Substitutions in a nanobody against ThiS

The target is the sulfur carrier protein ThiS from Leminorella grimontii: MQITLNDTPMELQDSAALSDLLVQLGHPTQGIAIAVNQTIVPKTAWETHRLYHGDSVLMFQAIAGG

The starting nanobody, numbered sequentially along its chain, is: QVQLVESGGGLVQAGGSLRLSCAASGSVSILSAMGWYRQAPGKERELVAAITLRGGRTYYADSVKGRFTISRDNAKNTVYLQMNSLKPEDTAVYYCAALGKDLYTSYWGQGTQVTVSS

Predicted complex (target, then binder):
């Protein structure tokens, strides 16, 4: 399936959760915020929030560097 | 190098409105998104709203959805946060933030105080 991450197309396996996206990216997850389809998704829901084809995902740093 | 300057904060009665502005300057072509965080006393900084700079897609915290609107003016490298139906719970320092296209580098403004009196 294809999603958009910060306006960049990205391919994921079907039935991926937000946590699977983070593993695929290898991005440090400390201090980030994630939103899907115009709604910010709390960290407690990342392992259960399923992604679907055409989803728009935002990743944004929640803590200032330093 | 990117600099962010916030304006528009202040004191307002509950039910009122404010509009925040954040002007970006410097190497703005390296940015992918801009948004607003807030931090209330004794609480962690939280993302309130964000907008992507290429596609204009908007994102909101549940607590502000339907009341706050983020928008952008790419010609001026400025984003706005229109805050309507303000509640005392919205009282916080609001920070403009920007994210680089690398998805790791972030830039922060100095913050602007918003105080909503009951």
């Amino acid at each position: 399936m294809q999603i958009t991450l910060n306006d960049t197309p990205m391919e994921l396996q079907d039935s991926a959760a937000l946590s699977d996206l983070l593993v695929q990216l290898g991005h440090p997850t400390q201090g980030i915020a994630i939103a899907v389809n115009q709604t910010i998704v709390p960290k407690t829901a990342w392992e259960t929030h399923r992604l679907y084809h055409g989803d728009s995902v935002l990743m944004f740093q929640a803590i200032a560097g330093g | 190098q990117v600099q962010l300057v916030e304006s528009g904060g202040g004191l307002v009665q509950a039910g009122g409105s404010l509009r925040l502005s954040c002007a970006a300057s410097g190497s703005v072509s390296i940015l992918s998104a801009m948004g607003w965080y807030r931090q209330a006393p004794g609480k962690e900084r939280e993302l309130v709203a964000a907008i992507t700079l290429r596609g204009g897609r908007t994102y909101y915290a549940d607590s502000v959805k339907g009341r706050f609107t983020i928008s952008r003016d790419n010609a001026k490298n400025t984003v706005y946060l229109q805050m309507n139906s303000l509640k005392p719970e919205d009282t916080a320092v609001y920070y403009c933030a920007a994210l680089g296209k690398d998805l790791y580098t972030s830039y922060w403004g100095q913050g602007t105080q918003v105080t909503v009196s009951s």

All structures and binding effects here are computed rather than measured, and they may be mistaken.

The first design makes L99→Q in the binder's CDR3, which is predicted to strengthen binding. Leucine rests against the target's F60. Glutamine keeps that contact and adds a hydrogen bond to the backbone of target Q61, so its long stem and polar tip probably both find a use. Binder S32 also gains a hydrogen bond to target N6. This design becomes the incumbent, the best so far and the basis for the next.

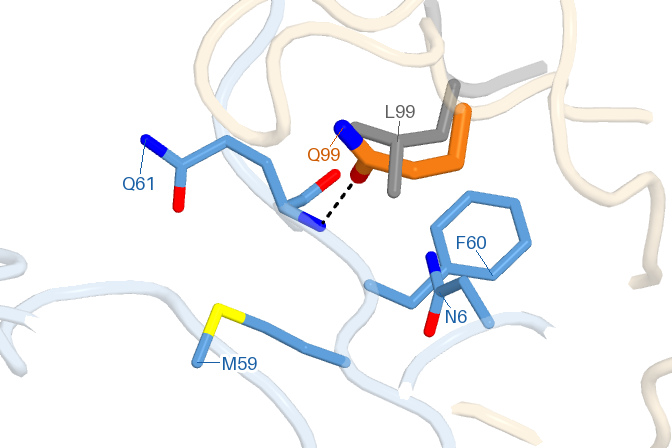
L99→Q near target N6, F60 and Q61, with the old side chain gray, the new one orange and target residues blue. Here and below, any dashes link polar atoms that lie close in one sampled model; a bond that most other predictions lack is treated as absent in the text.

With T58→Q and Y59→H together in CDR2, the modelled interaction is reinforced. Binder position 58 only grazes target Q38 before and after. Histidine keeps tyrosine's contacts with target A35, Q38 and L58, gives up S56, and adds a hydrogen bond to the Q38 backbone. That bond is a plausible source of the gain, but this design cannot separate the two substitutions. Both enter the incumbent.

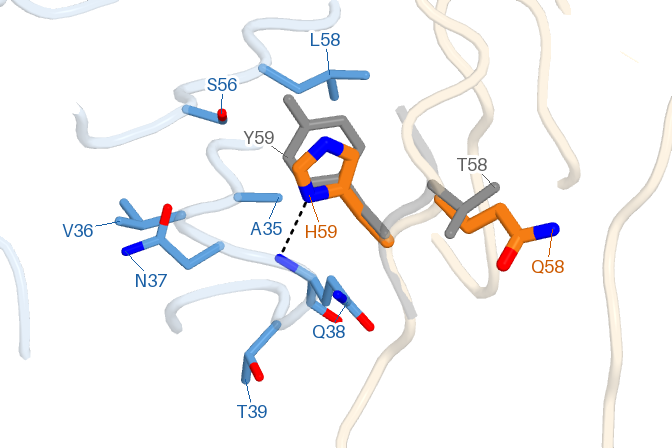
T58→Q and Y59→H near target A35, Q38 and L58.

For L53→P with R57→Y, also in CDR2, the predicted binding is much worse. In the incumbent, L53 brushes target D7 and R57 hydrogen-bonds to target S56. The variant cannot be placed reliably on the target, so there are no new contacts to read. Proline may distort the loop, or tyrosine may be a poor stand-in for flexible arginine. Neither is kept.

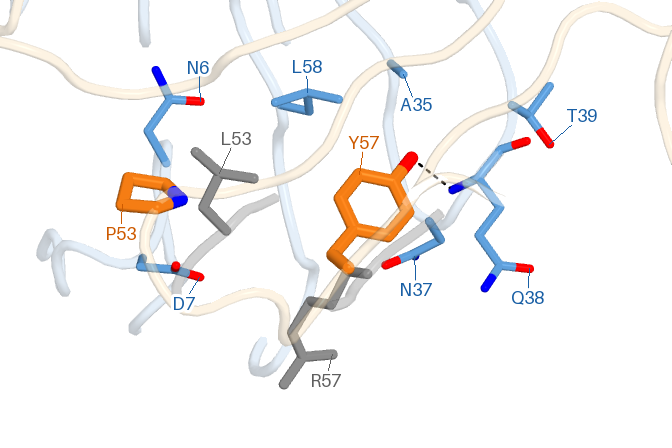
L53→P and R57→Y near target D7, Q38 and L58.

The computed grip of the A33→P variant, altered in CDR1, loosens sharply. Alanine touches target F60, and proline reaches L58 as well. However, binder S32 loses its hydrogen bond to target N6, and binder S106 loses one to the target's Q61 backbone. The rigid ring probably buys its extra contact by disturbing the surrounding fit. Alanine stays.

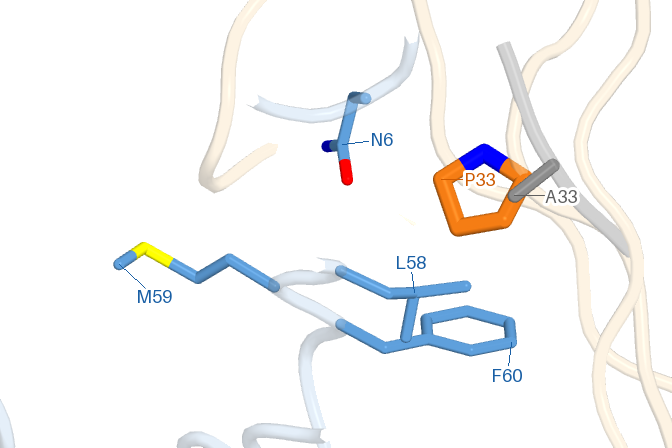
A33→P near target N6, L58 and F60.

If the binder takes on Y104→Q in CDR3, its engagement with the target will likely be preserved. Tyrosine leans on target H27. Glutamine does too and adds a hydrogen bond, but neighbouring binder L103 loses its backbone bond to H27. The exchange seems to cancel out, and the incumbent keeps tyrosine.

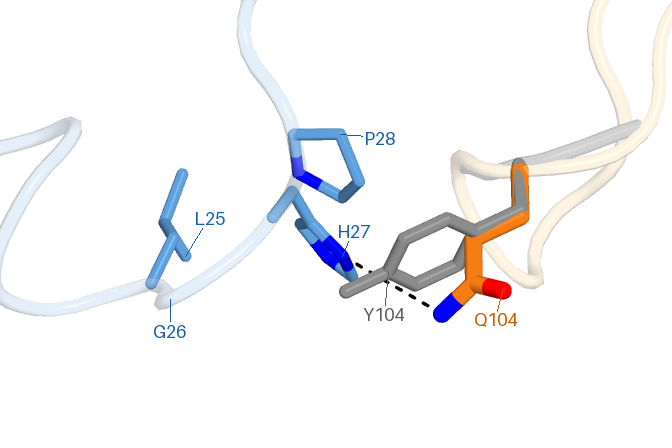
Y104→Q near target H27 and P28.

L103→I, one position earlier, weakens predicted binding. Leucine lies against target L5 and N6 while its backbone bonds to H27. Isoleucine keeps the bond but lies against H27 instead of L5 and N6. It branches closer to the backbone, which suggests that shape and reach matter here beyond simple hydrophobicity. Leucine remains.

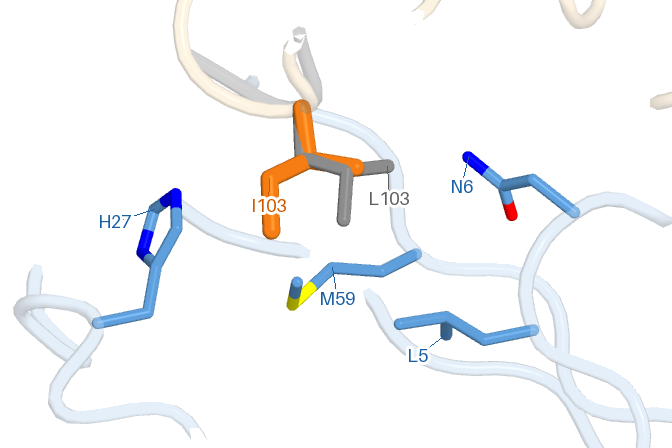
L103→I near target L5, N6 and H27.

The next design puts R57→P into CDR2, and binding is expected to weaken. Proline touches target Q38 and S56 but cannot supply arginine's hydrogen bond to S56. Binder G55 also loses its backbone bond to target D7. New contacts elsewhere with target L58 and N37 apparently do not compensate, and arginine is retained.

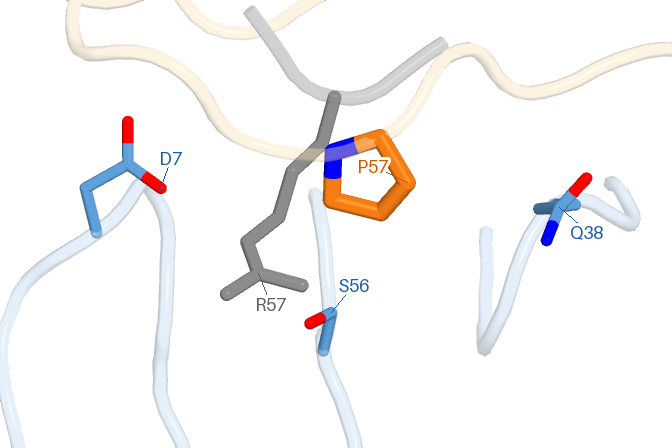
R57→P near target D7, Q38 and S56.

With H59→I in CDR2 and A98→M in CDR3, the modelled interaction is badly undermined. Binder position 98 hardly reaches target F60 in either form. Isoleucine adds contact with target I40 but forfeits histidine's bond to the Q38 backbone. In the framework, binder Y60 loses its backbone pairing with target Q38 and I40, and binder K65 loses its hydrogen bond to target T39. Unpicking this polar edge could explain the drop, although methionine may share the blame. Both are discarded.

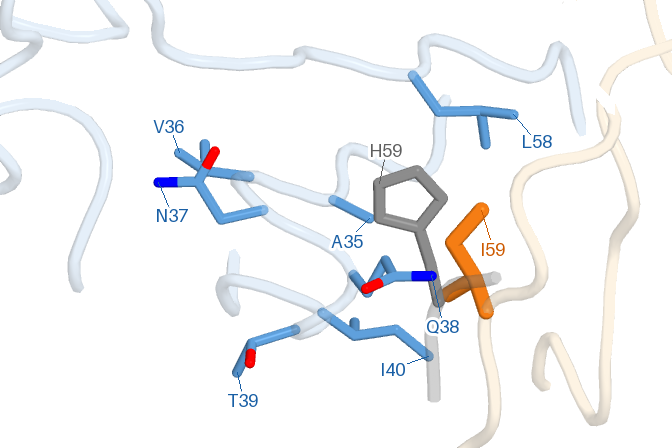
H59→I near target Q38, T39 and I40.

For Q99→D with L103→T in CDR3, the computed verdict on binding is far worse. No trustworthy bound arrangement emerges, so any explanation rests on the old contacts. Aspartate would bring a short, charged side chain beside target F60, and threonine may fall short of target L5 and N6. Their separate effects are unknown, and the incumbent stands.

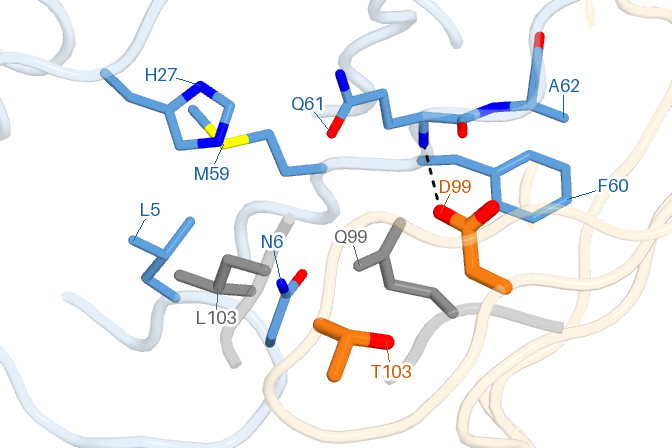
Q99→D and L103→T near target L5, N6, F60 and Q61.

The predicted grip of the T52→I variant, changed in CDR2, loosens greatly. Threonine's hydroxyl can hydrogen-bond to target D7, whereas isoleucine has no polar group and meets target N6 and L58 instead. The backbone bonds from binder R54 and G55 to D7 vanish too. Threonine appears to organise a nest of donors around the aspartate, and it stays.

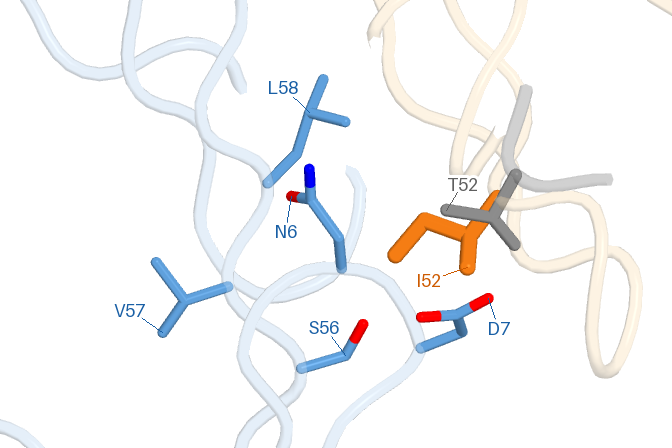
T52→I near target N6, D7 and L58.

If the binder takes on T52→P and L53→K, its engagement will likely be severely impaired. Proline only skims target N6 and L58, and lysine, despite its positive charge, stays as marginal to target D7 as leucine was. Binder positions 52, 54 and 55 again lose their bonds to D7, and binder R57 lets go of target S56. This fits a need for threonine, though lysine's part is not isolated. Neither is carried forward.

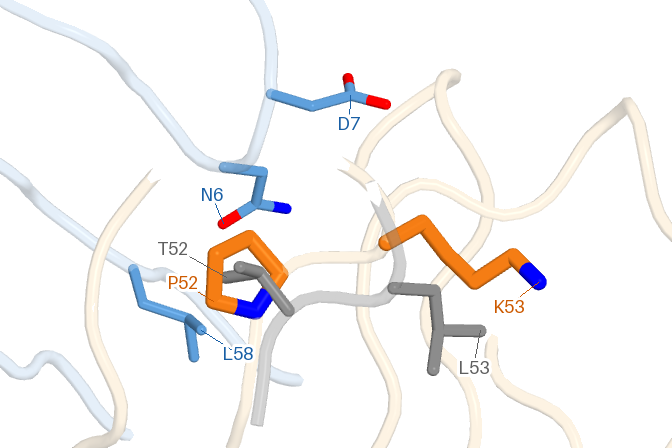
T52→P and L53→K near target N6, D7 and L58.

G55→Y, in the same loop, strengthens predicted binding. Glycine offers target D7 only a backbone hydrogen bond. Tyrosine preserves that bond and also settles against D7, probably adding buried surface without disrupting the polar network. This design becomes the incumbent.

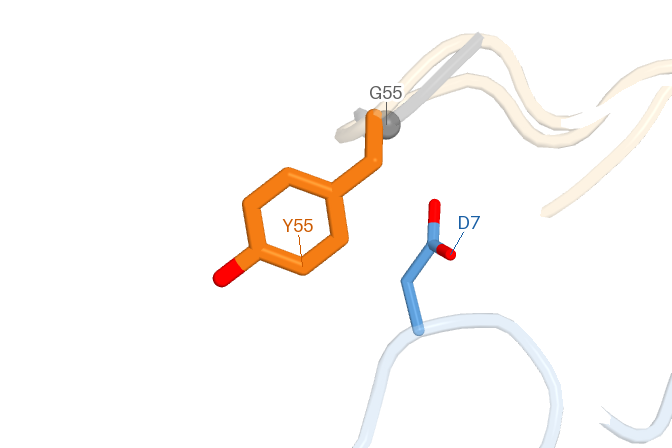
G55→Y near target D7.

Another design introduces A50→F in CDR2, which is expected to weaken binding heavily. Both side chains contact target L58 and F60, but with phenylalanine present, binder A33 and framework Y37 lose touch with F60, and binder S32 loses its bond to target N6. The large ring probably props apart surfaces that alanine allows to close. Alanine is kept.

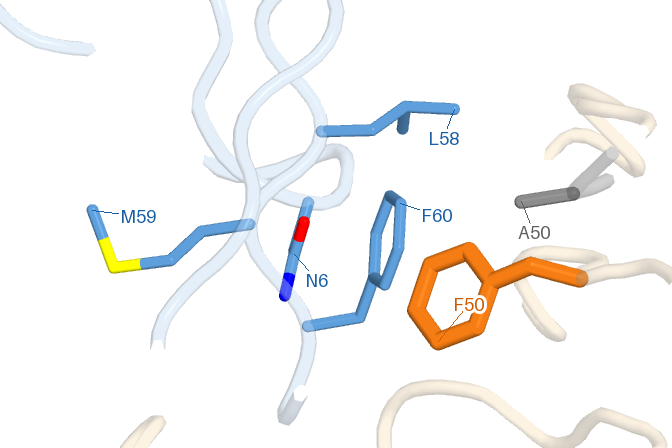
A50→F near target L58 and F60.

With L103→M in CDR3, the modelled interaction is essentially undisturbed. Methionine keeps leucine's contacts with target L5 and N6 and the backbone bond to H27. It also reaches target M59, while binder A33 slips off target F60. Unlike isoleucine, it seems to have the reach this site needs, but it offers no clear gain and leucine stays.

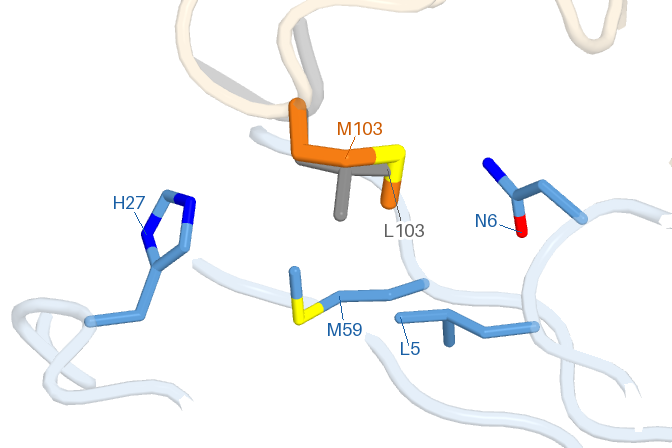
L103→M near target L5, N6, H27 and M59.

For H59→Y with Q99→L, which restore the starting residues in CDR2 and CDR3, predicted binding is far worse. Both side chains still touch the target, but their hydrogen bonds to the backbone of target Q38 and Q61 are gone. Binder S32 and S106 lose their bonds to target N6 and Q61 as well. A new salt bridge from binder R57 to target D7 does not appear to offset this, and the incumbent is unchanged.

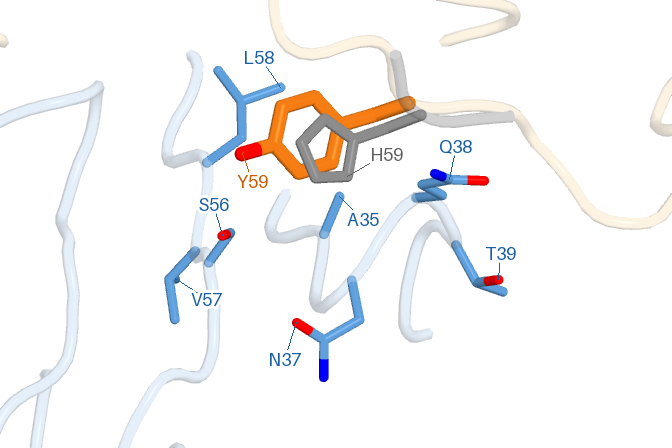
H59→Y near target A35, Q38 and L58.

The computed grip of the variant with H59→Y alone loosens. Tyrosine lacks histidine's bond to the target's Q38 backbone and its contact with N37, and binder A50 leaves target L58, although the same salt bridge forms. This isolates a benefit of histidine, which is kept. The drop is smaller than in the previous design, suggesting that binder Q99 makes its own contribution.

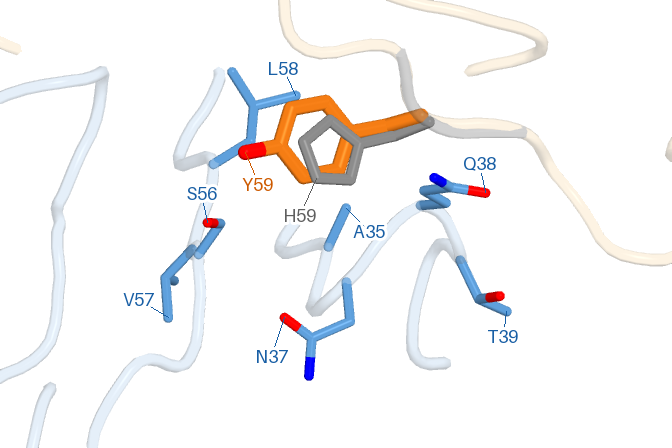
H59→Y near target N37, Q38 and L58.

The best design overall carries G55→Y, T58→Q, Y59→H and L99→Q. It is predicted to bind far better than the start, with moderate confidence in the modelled interface, though T58→Q was never tested alone.

Its sequence is: QVQLVESGGGLVQAGGSLRLSCAASGSVSILSAMGWYRQAPGKERELVAAITLRYGRQHYADSVKGRFTISRDNAKNTVYLQMNSLKPEDTAVYYCAAQGKDLYTSYWGQGTQVTVSS

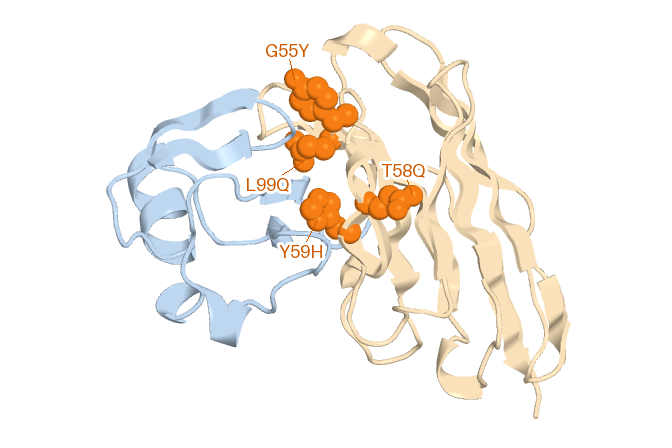
The final complex, with the target pale blue, the binder pale orange and side chains that differ from the start as orange spheres.

The predictions favor a binder that fits closely over the target's hydrophobic L58 and F60 and makes hydrogen bonds around them. Binder A33, Y37, A50 and A97 cover that patch, with small side chains preferred at 33 and 50. Beside it, binder Q99 and H59 combine surface contact with bonds to the backbone of target Q61 and Q38, and framework Y60 and K65 hold target Q38 to I40. Target D7 is best served by the binder's T52 hydroxyl and the loop backbone at 54 and 55, with tyrosine at 55 adding cover. Binder position 57 favors arginine for bonding to target S56, position 103 suits leucine or methionine against target L5 and N6, and position 104 accepts tyrosine or glutamine.

The predictions disfavor bulk at binder position 50, early branching at 103, proline at the CDR1 and CDR2 sites tried, and hydrophobic replacements that give up the hydrogen bonds at 52, 59 or 99.